Interviewer: The target is acyl carrier protein from Burkholderia: MNQDIKRIVAQILRLSGPDQVADSASLFRELNMSPIDYVALCDALHTKVDHRVNLDNLWPFDHMLLDPQWHTGTEWTDAGWKQVCDLMNWPARDKCGAQNLDEHFSVNYIGRRIAQFG

The starting design is a 67-residue minibinder: SLMRFIAMSFDEAVEQLEEDLVRIGYPSDQELEDAVRVLEVFFSDEEELAEGTRRLRRVVDELRRAQ

Predicted starting complex, target first:
Amino acid sequence: MNQDIKRIVAQILRLSGPDQVADSASLFRELNMSPIDYVALCDALHTKVDHRVNLDNLWPFDHMLLDPQWHTGTEWTDAGWKQVCDLMNWPARDKCGAQNLDEHFSVNYIGRRIAQFG
Amino acid sequence: SLMRFIAMSFDEAVEQLEEDLVRIGYPSDQELEDAVRVLEVFFSDEEELAEGTRRLRRVVDELRRAQ
Repeated sequence: MNQDIKRIVAQILRLSGPDQVADSASLFRELNMSPIDYVALCDALHTKVDHRVNLDNLWPFDHMLLDPQWHTGTEWTDAGWKQVCDLMNWPARDKCGAQNLDEHFSVNYIGRRIAQFG
Repeated sequence: SLMRFIAMSFDEAVEQLEEDLVRIGYPSDQELEDAVRVLEVFFSDEEELAEGTRRLRRVVDELRRAQ
């Protein structure tokens, strides 16, 4: 799965091959994935890896910010933060802002996220 | 992350997507369509979306002429 995800990422980002994509590299921060690239990634994952993937559920934290059940506008609710930790597969830890989550969007994250659908 | 678009006006969002297309250099038709889909996530007014699509198309056409 991770190798197939890396091939897709490398193709979208016009990298020379999947070996240019480390498992833990931040796709947003280290590989400069744009919003346009993110949409392309979700479509390619949907078609080639798992049909349940879409742009709303792969990286759901942007939508969670808009829902008062999960985020007050200034901080995560306790329920929202628990959901963040569950999606990230993190033990309990102190809350951080949504912008601090971007560094964790990686091939490893994508693989775990897709496994959560099944 | 799409998060920064949440706080943008329509014009700011289109300008950011124009810059993203310029960084691609020679955007494909699919990349233009994907840019429009980003805009559709955050804006629902049909007249605005039609205008945004025209602006993004114009940038792509200009980039292609430059090649």

How does it sit?

Designer: Its first helix lies against target P35, D62 and L66, while the second and third gather around target I36, and the third reaches V39 and D43. These structures and all the binding outcomes are computer predictions, not measurements.

Interviewer: In the binder, M3 rests against target L65 and A98, with a backbone hydrogen bond to D62. Would M3R outcompete the starting design?

Designer: Yes, it is predicted to, and it becomes the working design. R3 keeps those contacts, packs against target D62 and Q99, and forms a salt bridge with D102. A positive charge probably suits this acidic patch.

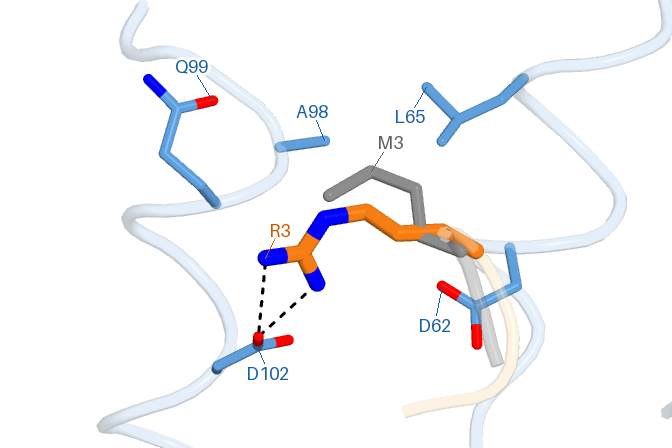
M3R beside target D62, L65, A98, Q99 and D102, with the old side chain gray, the new one orange and target residues blue. In every panel, a dashed line is a polar contact in that particular model; the text follows the consensus of the predictions, so the two can differ.

Interviewer: Binder R4 grazes target P35, D20 touches S34, E31 pairs with R14, and D34 sits near D43. Do R4K, D20E, E31Y and D34R make the binder stickier?

Designer: Yes, stickier in the prediction, and all four carry forward. K4 and E20 meet target P35, Y31 meets I36, and R34 forms a salt bridge with D43. Binder F42 also gains target L66. Turning repulsion into attraction at D43 may help, though no mutation is isolated.

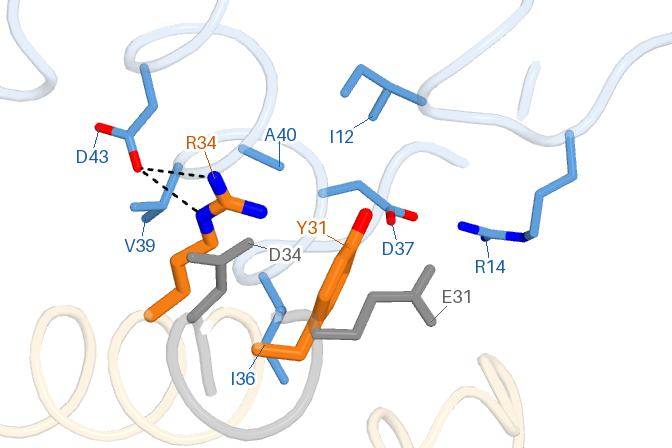
D34R and E31Y with target R14, I36, D37 and D43.

Interviewer: Binder I24 leans on target I36. Is I24R expected to increase affinity?

Designer: No, little change is expected, so I24 stays. R24 forms hydrogen bonds with target R14 and N32 and a salt bridge with D37. These may only repay the lost hydrophobic contact and the cost of pulling charges from water.

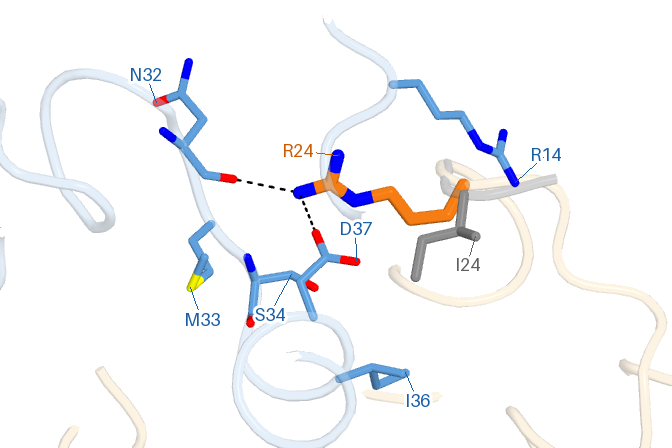
I24R with target R14, N32, I36 and D37.

Interviewer: Binder S1 touches target F28 and hydrogen-bonds to D62 and D102. Binder L17, E20 and R34 meet target I36, P35 and D43, respectively. How does a variant with S1F, L17M, E20D and R34K compare with the working design?

Designer: Its predicted affinity falls short. F1 spreads onto target S34, P35 and Y38, and K34 keeps the salt bridge, but binder K4, I6 and F42 each lose a contact. The new packing may come at the expense of the fit elsewhere.

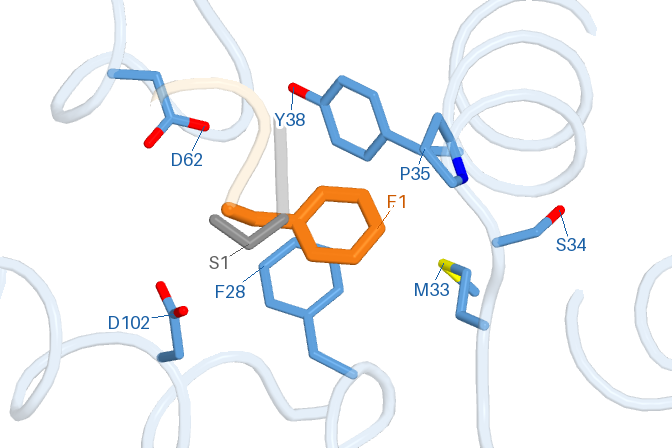
S1F with target F28, S34, P35 and Y38.

Interviewer: Binder S1 and L2 hydrogen-bond to target D62, R3 pairs with D102, and E20 touches P35. With S1L, L2Q, R3N and E20Y, is the binder stronger or weaker?

Designer: Much weaker, by prediction. No reliable bound arrangement emerges, so I can't describe new contacts. Disturbing three neighboring interface residues could be responsible, as could the bulky tyrosine.

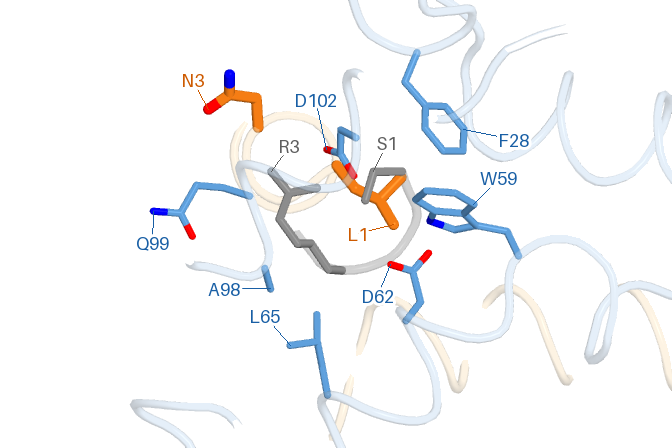
S1L and R3N with target F28, D62 and D102.

Interviewer: Binder F42 lies against target L66. Is F42Y a gain, a loss or a wash?

Designer: A predicted loss. Y42 still touches L66, and binder E20 even gains a hydrogen bond to the backbone of target I36, so the contacts don't explain it. Perhaps the hydroxyl is poorly accommodated beside leucine.

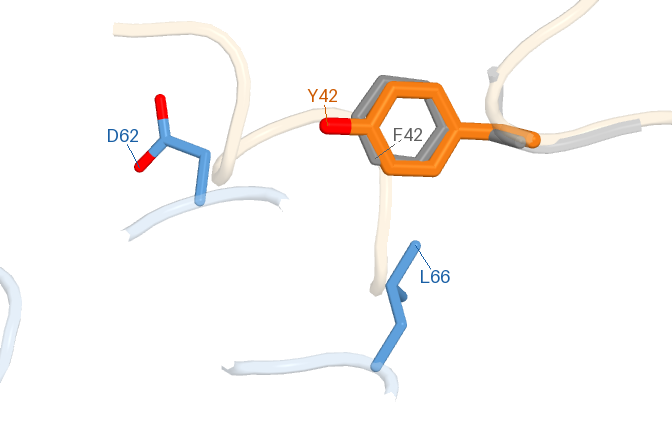
F42Y with target D62 and L66.

Interviewer: Binder R3 and R34 pair with target D102 and D43, while Y31 and V38 touch target I36 and P35. Would a variant with R3A, Y31H, R34F and V38I outcompete the working design?

Designer: Plausibly not; they are modelled as evenly matched, and nothing carries forward. Both salt bridges go and H31 only skims target I36, but F34 retains packing and I38 reaches target P35, I36 and V39. Better hydrophobic contact may offset the losses.

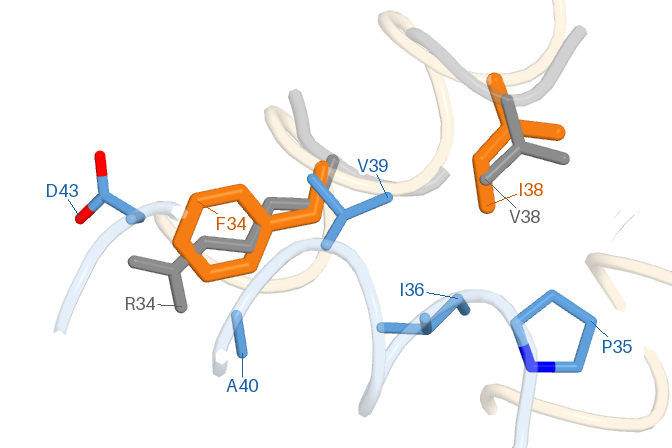
R34F and V38I with target P35, I36, V39, A40 and D43.

Interviewer: Binder V41 touches target H63. Does V41A make it stickier?

Designer: No, it is predicted to be less sticky. A41 has no lasting target contact, and binder L2 stops packing against target D62. Alanine is probably too short to support this edge of the interface.

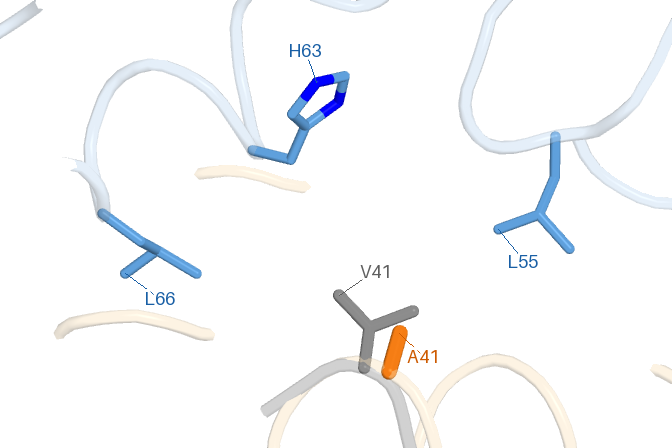
V41A with target L55, H63 and L66.

Interviewer: Binder A35 sits against target I36. Should we expect A35V to raise affinity?

Designer: No, a large decrease is expected, and the binder can no longer be placed with confidence. The likely reason is crowding: where alanine's methyl group fits, branched valine may not.

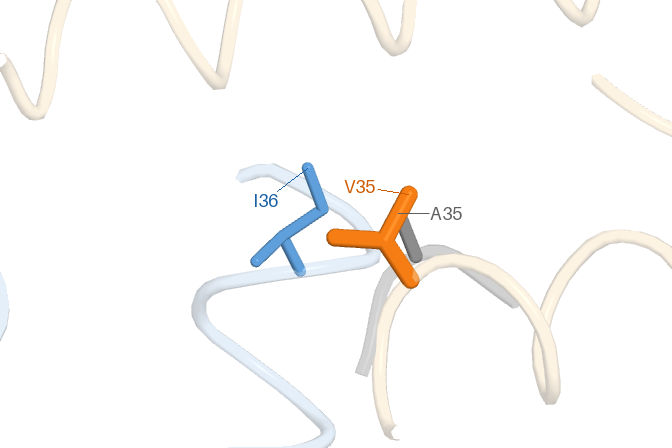
A35V with target I36.

Interviewer: Binder S1, E20 and V41 touch target F28, P35 and H63, while R23 has no regular partner. How does the variant with S1D, E20D, R23K and V41A compare?

Designer: It falls far short of the working design in predicted affinity. D1 puts a negative charge beside target D102, D20 makes only glancing contacts, and A41 loses target H63. V41A is already unfavorable alone, and charge repulsion may add to that.

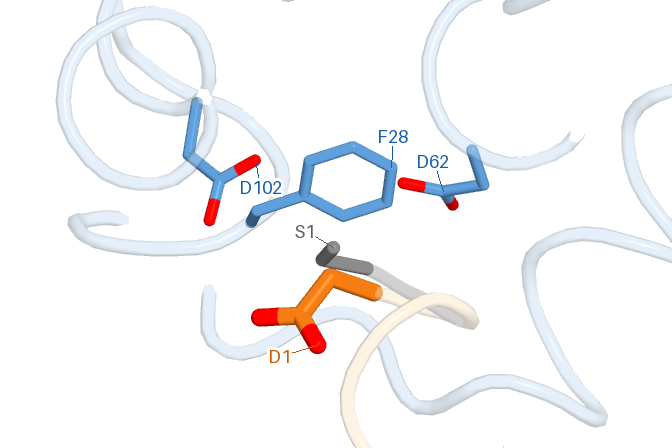
S1D with target F28, D62 and D102.

Interviewer: Binder L2 and K4 both touch target P35, Y31 covers I36, and R37 pairs with D43. Do L2F, K4V, Y31W and R37Q give a stronger binder or a weaker one?

Designer: A weaker one, as modelled. F2 adds target V39 and L55, and W31 adds A40, but V4 loses contact and Q37 gives up the salt bridge. The larger rings apparently don't make up for what is lost.

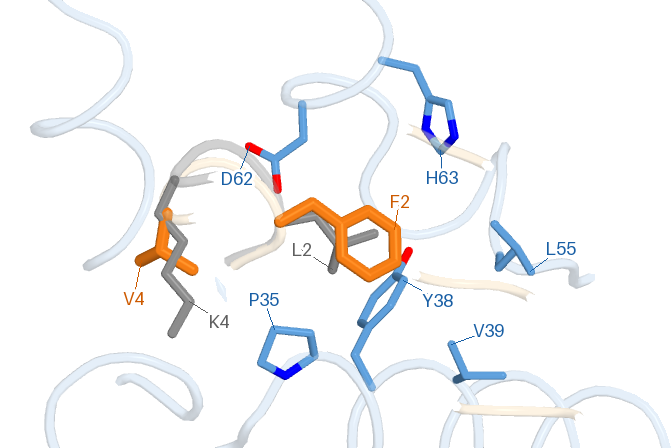
L2F and K4V with target P35, Y38, V39, L55 and D62.

Interviewer: Binder S1 bonds to target D62 and D102, L21 and A35 flank target I36, and R34 pairs with D43. Quick check on S1E, L21I, R34M and A35V: gain, loss or wash?

Designer: A large predicted loss, with no dependable placement on the target. A35V does that by itself, so we learn little about the other mutations.

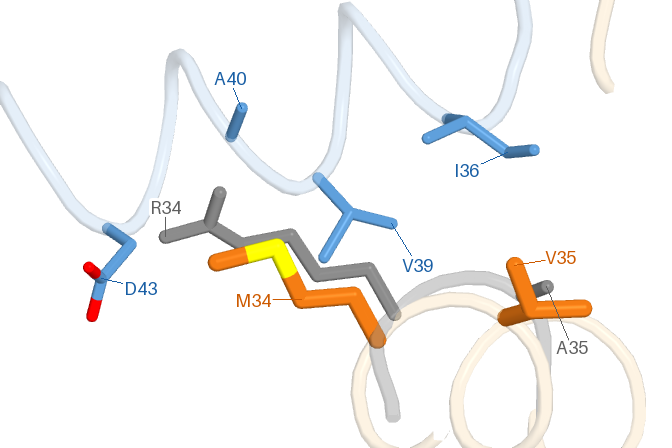
R34M and A35V with target I36, V39, A40 and D43.

Interviewer: Binder E20 rests on target P35. Would E20W outcompete the working design?

Designer: No, it is predicted to lose by a wide margin. W20 touches target S34 and P35, while binder K4 loses P35. That hardly explains so large a drop, though a bulky ring may fit poorly at the start of this target helix.

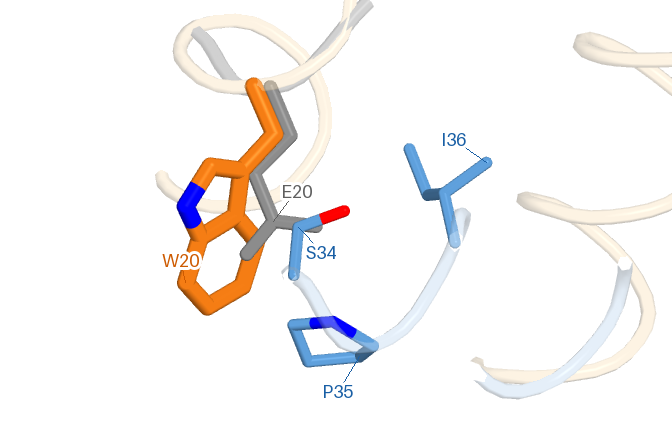
E20W with target S34, P35 and I36.

Interviewer: Binder L2 contacts target P35, Y38 and D62, K4 touches P35, R23 has no stable contact, and R37 pairs with target D43. Do L2I, K4R, R23E and R37D make it stickier?

Designer: No, far less sticky in the prediction. R4 keeps target P35, but I2 loses Y38 and the backbone bond to D62. Binder D37 cannot pair with target D43, and the two charge reversals probably suit this acidic face poorly.

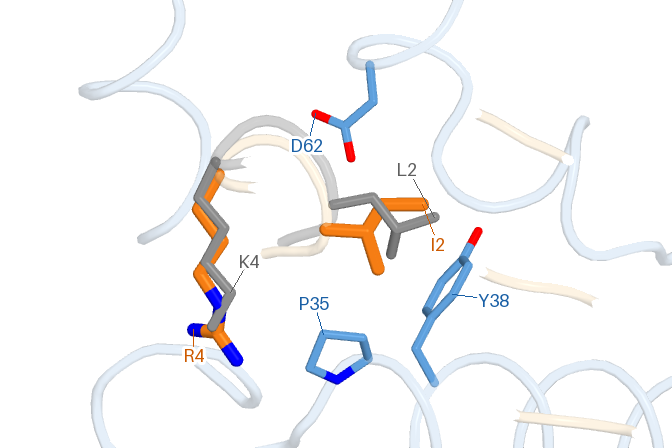
L2I and K4R with target P35, Y38 and D62.

Interviewer: Binder S1, I6, L17 and V41 touch target F28, L66, I36 and H63, respectively. Are S1M, I6F, L17F and V41F expected to increase affinity?

Designer: No, a large decrease is expected. M1, F6 and F41 reach additional target residues, but binder L2 loses its backbone bond to target D62, and K4 and E20 come off target P35. The added bulk may keep the helices from seating properly.

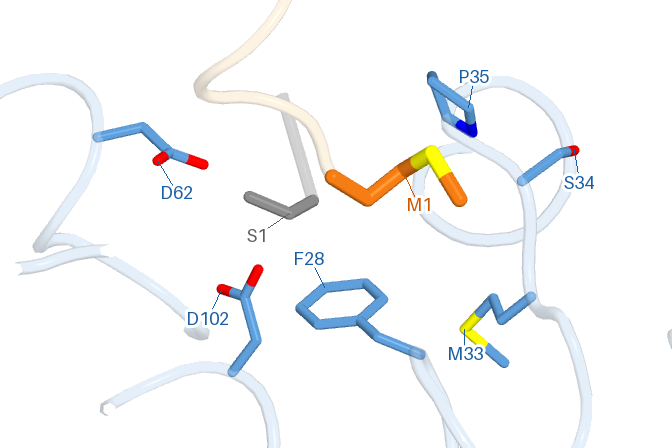
S1M with target F28, M33, S34, P35 and D102.

Interviewer: Binder I24 and V38 touch target I36 and P35, while Q16 and E46 have no consistent target contact. How does a variant with Q16S, I24R, V38I and E46P compare?

Designer: It outperforms the working design in predicted affinity and replaces it. R24 bonds to target R14, N32 and D37, and I38 spans target P35, I36 and V39. Binder E20 gains hydrogen bonds to target S34 and the I36 backbone, and binder Y26 meets I36, though K4 loses target P35. S16 and P46 stay off the interface. I24R and V38I have each appeared in a tie, so the benefit may depend on the combination.

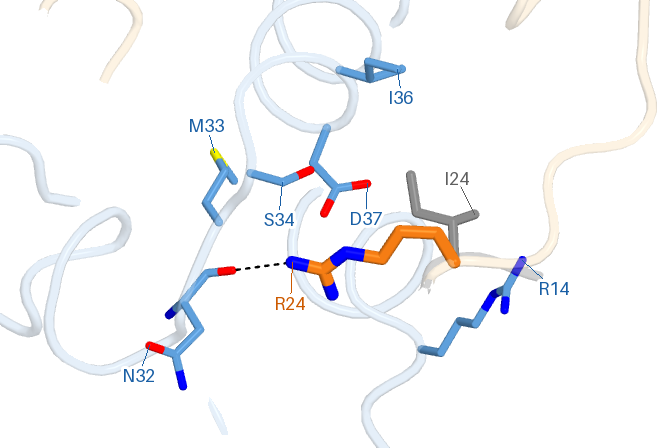
I24R with target R14, N32, S34, I36 and D37.

Interviewer: Binder L17 and L21 lie against target I36, R24 pairs with D37, and F42 covers L66. With L17T, L21Q, R24Y and F42G, is it stronger or weaker?

Designer: It is computed to be much weaker, with no trustworthy bound structure. Swapping leucines for polar residues and removing the phenylalanine ring probably strips away hydrophobic packing, and glycine may also loosen the helix.

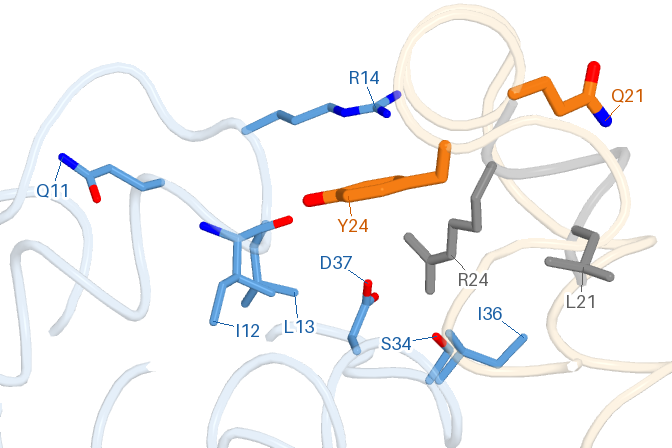
R24Y and L21Q, laid onto the earlier design's pose, with target R14, S34, I36 and D37.

Interviewer: Binder E20 bonds to target S34 and I36, L21 touches I36, and R24 and R34 pair with target D37 and D43. E20S, L21R, R24S and R34A: gain, loss or wash?

Designer: A predicted loss. A34 touches target I36 and V39, but S20 only brushes I36, and R21 and S24 have no firm partners. Binder L17 and A35 also leave I36. Lost salt bridges and looser packing probably both contribute.

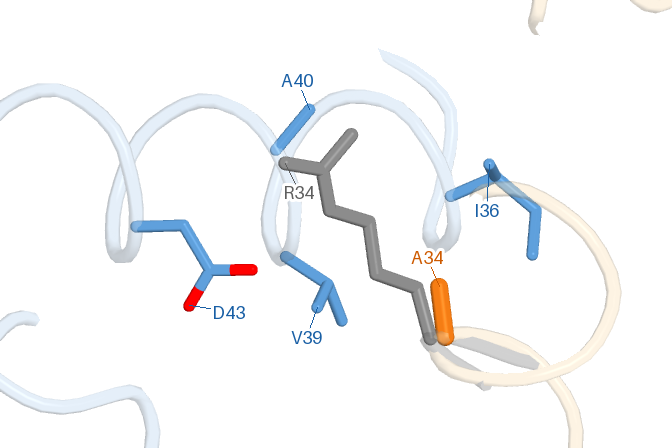
R34A with target I36, V39, A40 and D43.

Interviewer: Which design comes out best overall?

Designer: The one carrying M3R, R4K, Q16S, D20E, I24R, E31Y, D34R, V38I and E46P. It is predicted to bind far better than the start, with a confidently modelled interface. Its sequence is: SLRKFIAMSFDEAVESLEEELVRRGYPSDQYLERAVRILEVFFSDPEELAEGTRRLRRVVDELRRAQ

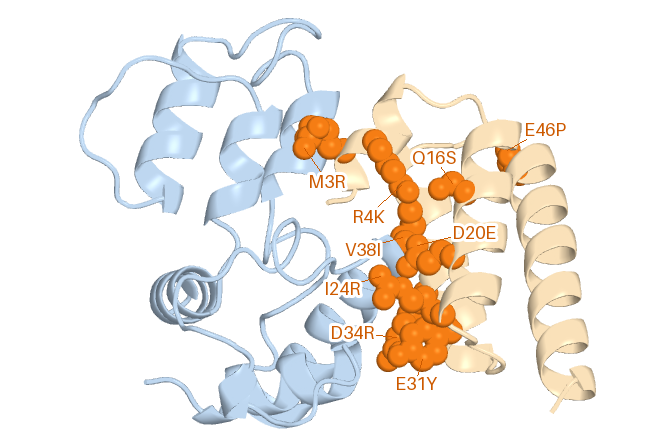
The final complex, with the target pale blue, the binder pale orange and side chains that differ from the start as orange spheres.

Interviewer: What does this target want from a binder?

Designer: The predictions favor a close hydrophobic fit around target P35 and I36, supplied by binder L2, F5, L17, L21, Y26, Y31 and I38, with a small alanine at position 35. Beside that, binder V41 covers target H63, and I6 and F42 cover target L66.

Around this core, they favor arginines facing the target's acids: binder R3 at D102, R24 at D37, and R34 and R37 at D43. Only R3 shows a benefit on its own, and packing may substitute for some salt bridges. Binder S1 and the L2 backbone provide hydrogen bonds to target D62, as E20 does to target S34 and I36.

As single mutations, valine at binder position 35, tryptophan at 20, alanine at 41 and tyrosine at 42 are disfavored. Less certainly, since they come in combinations, so are acidic or bulky residues at 1, polar residues at 17 and 21, and losing the arginine at 37. Extra contacts from bigger side chains often accompany weaker predicted binding when existing contacts are lost.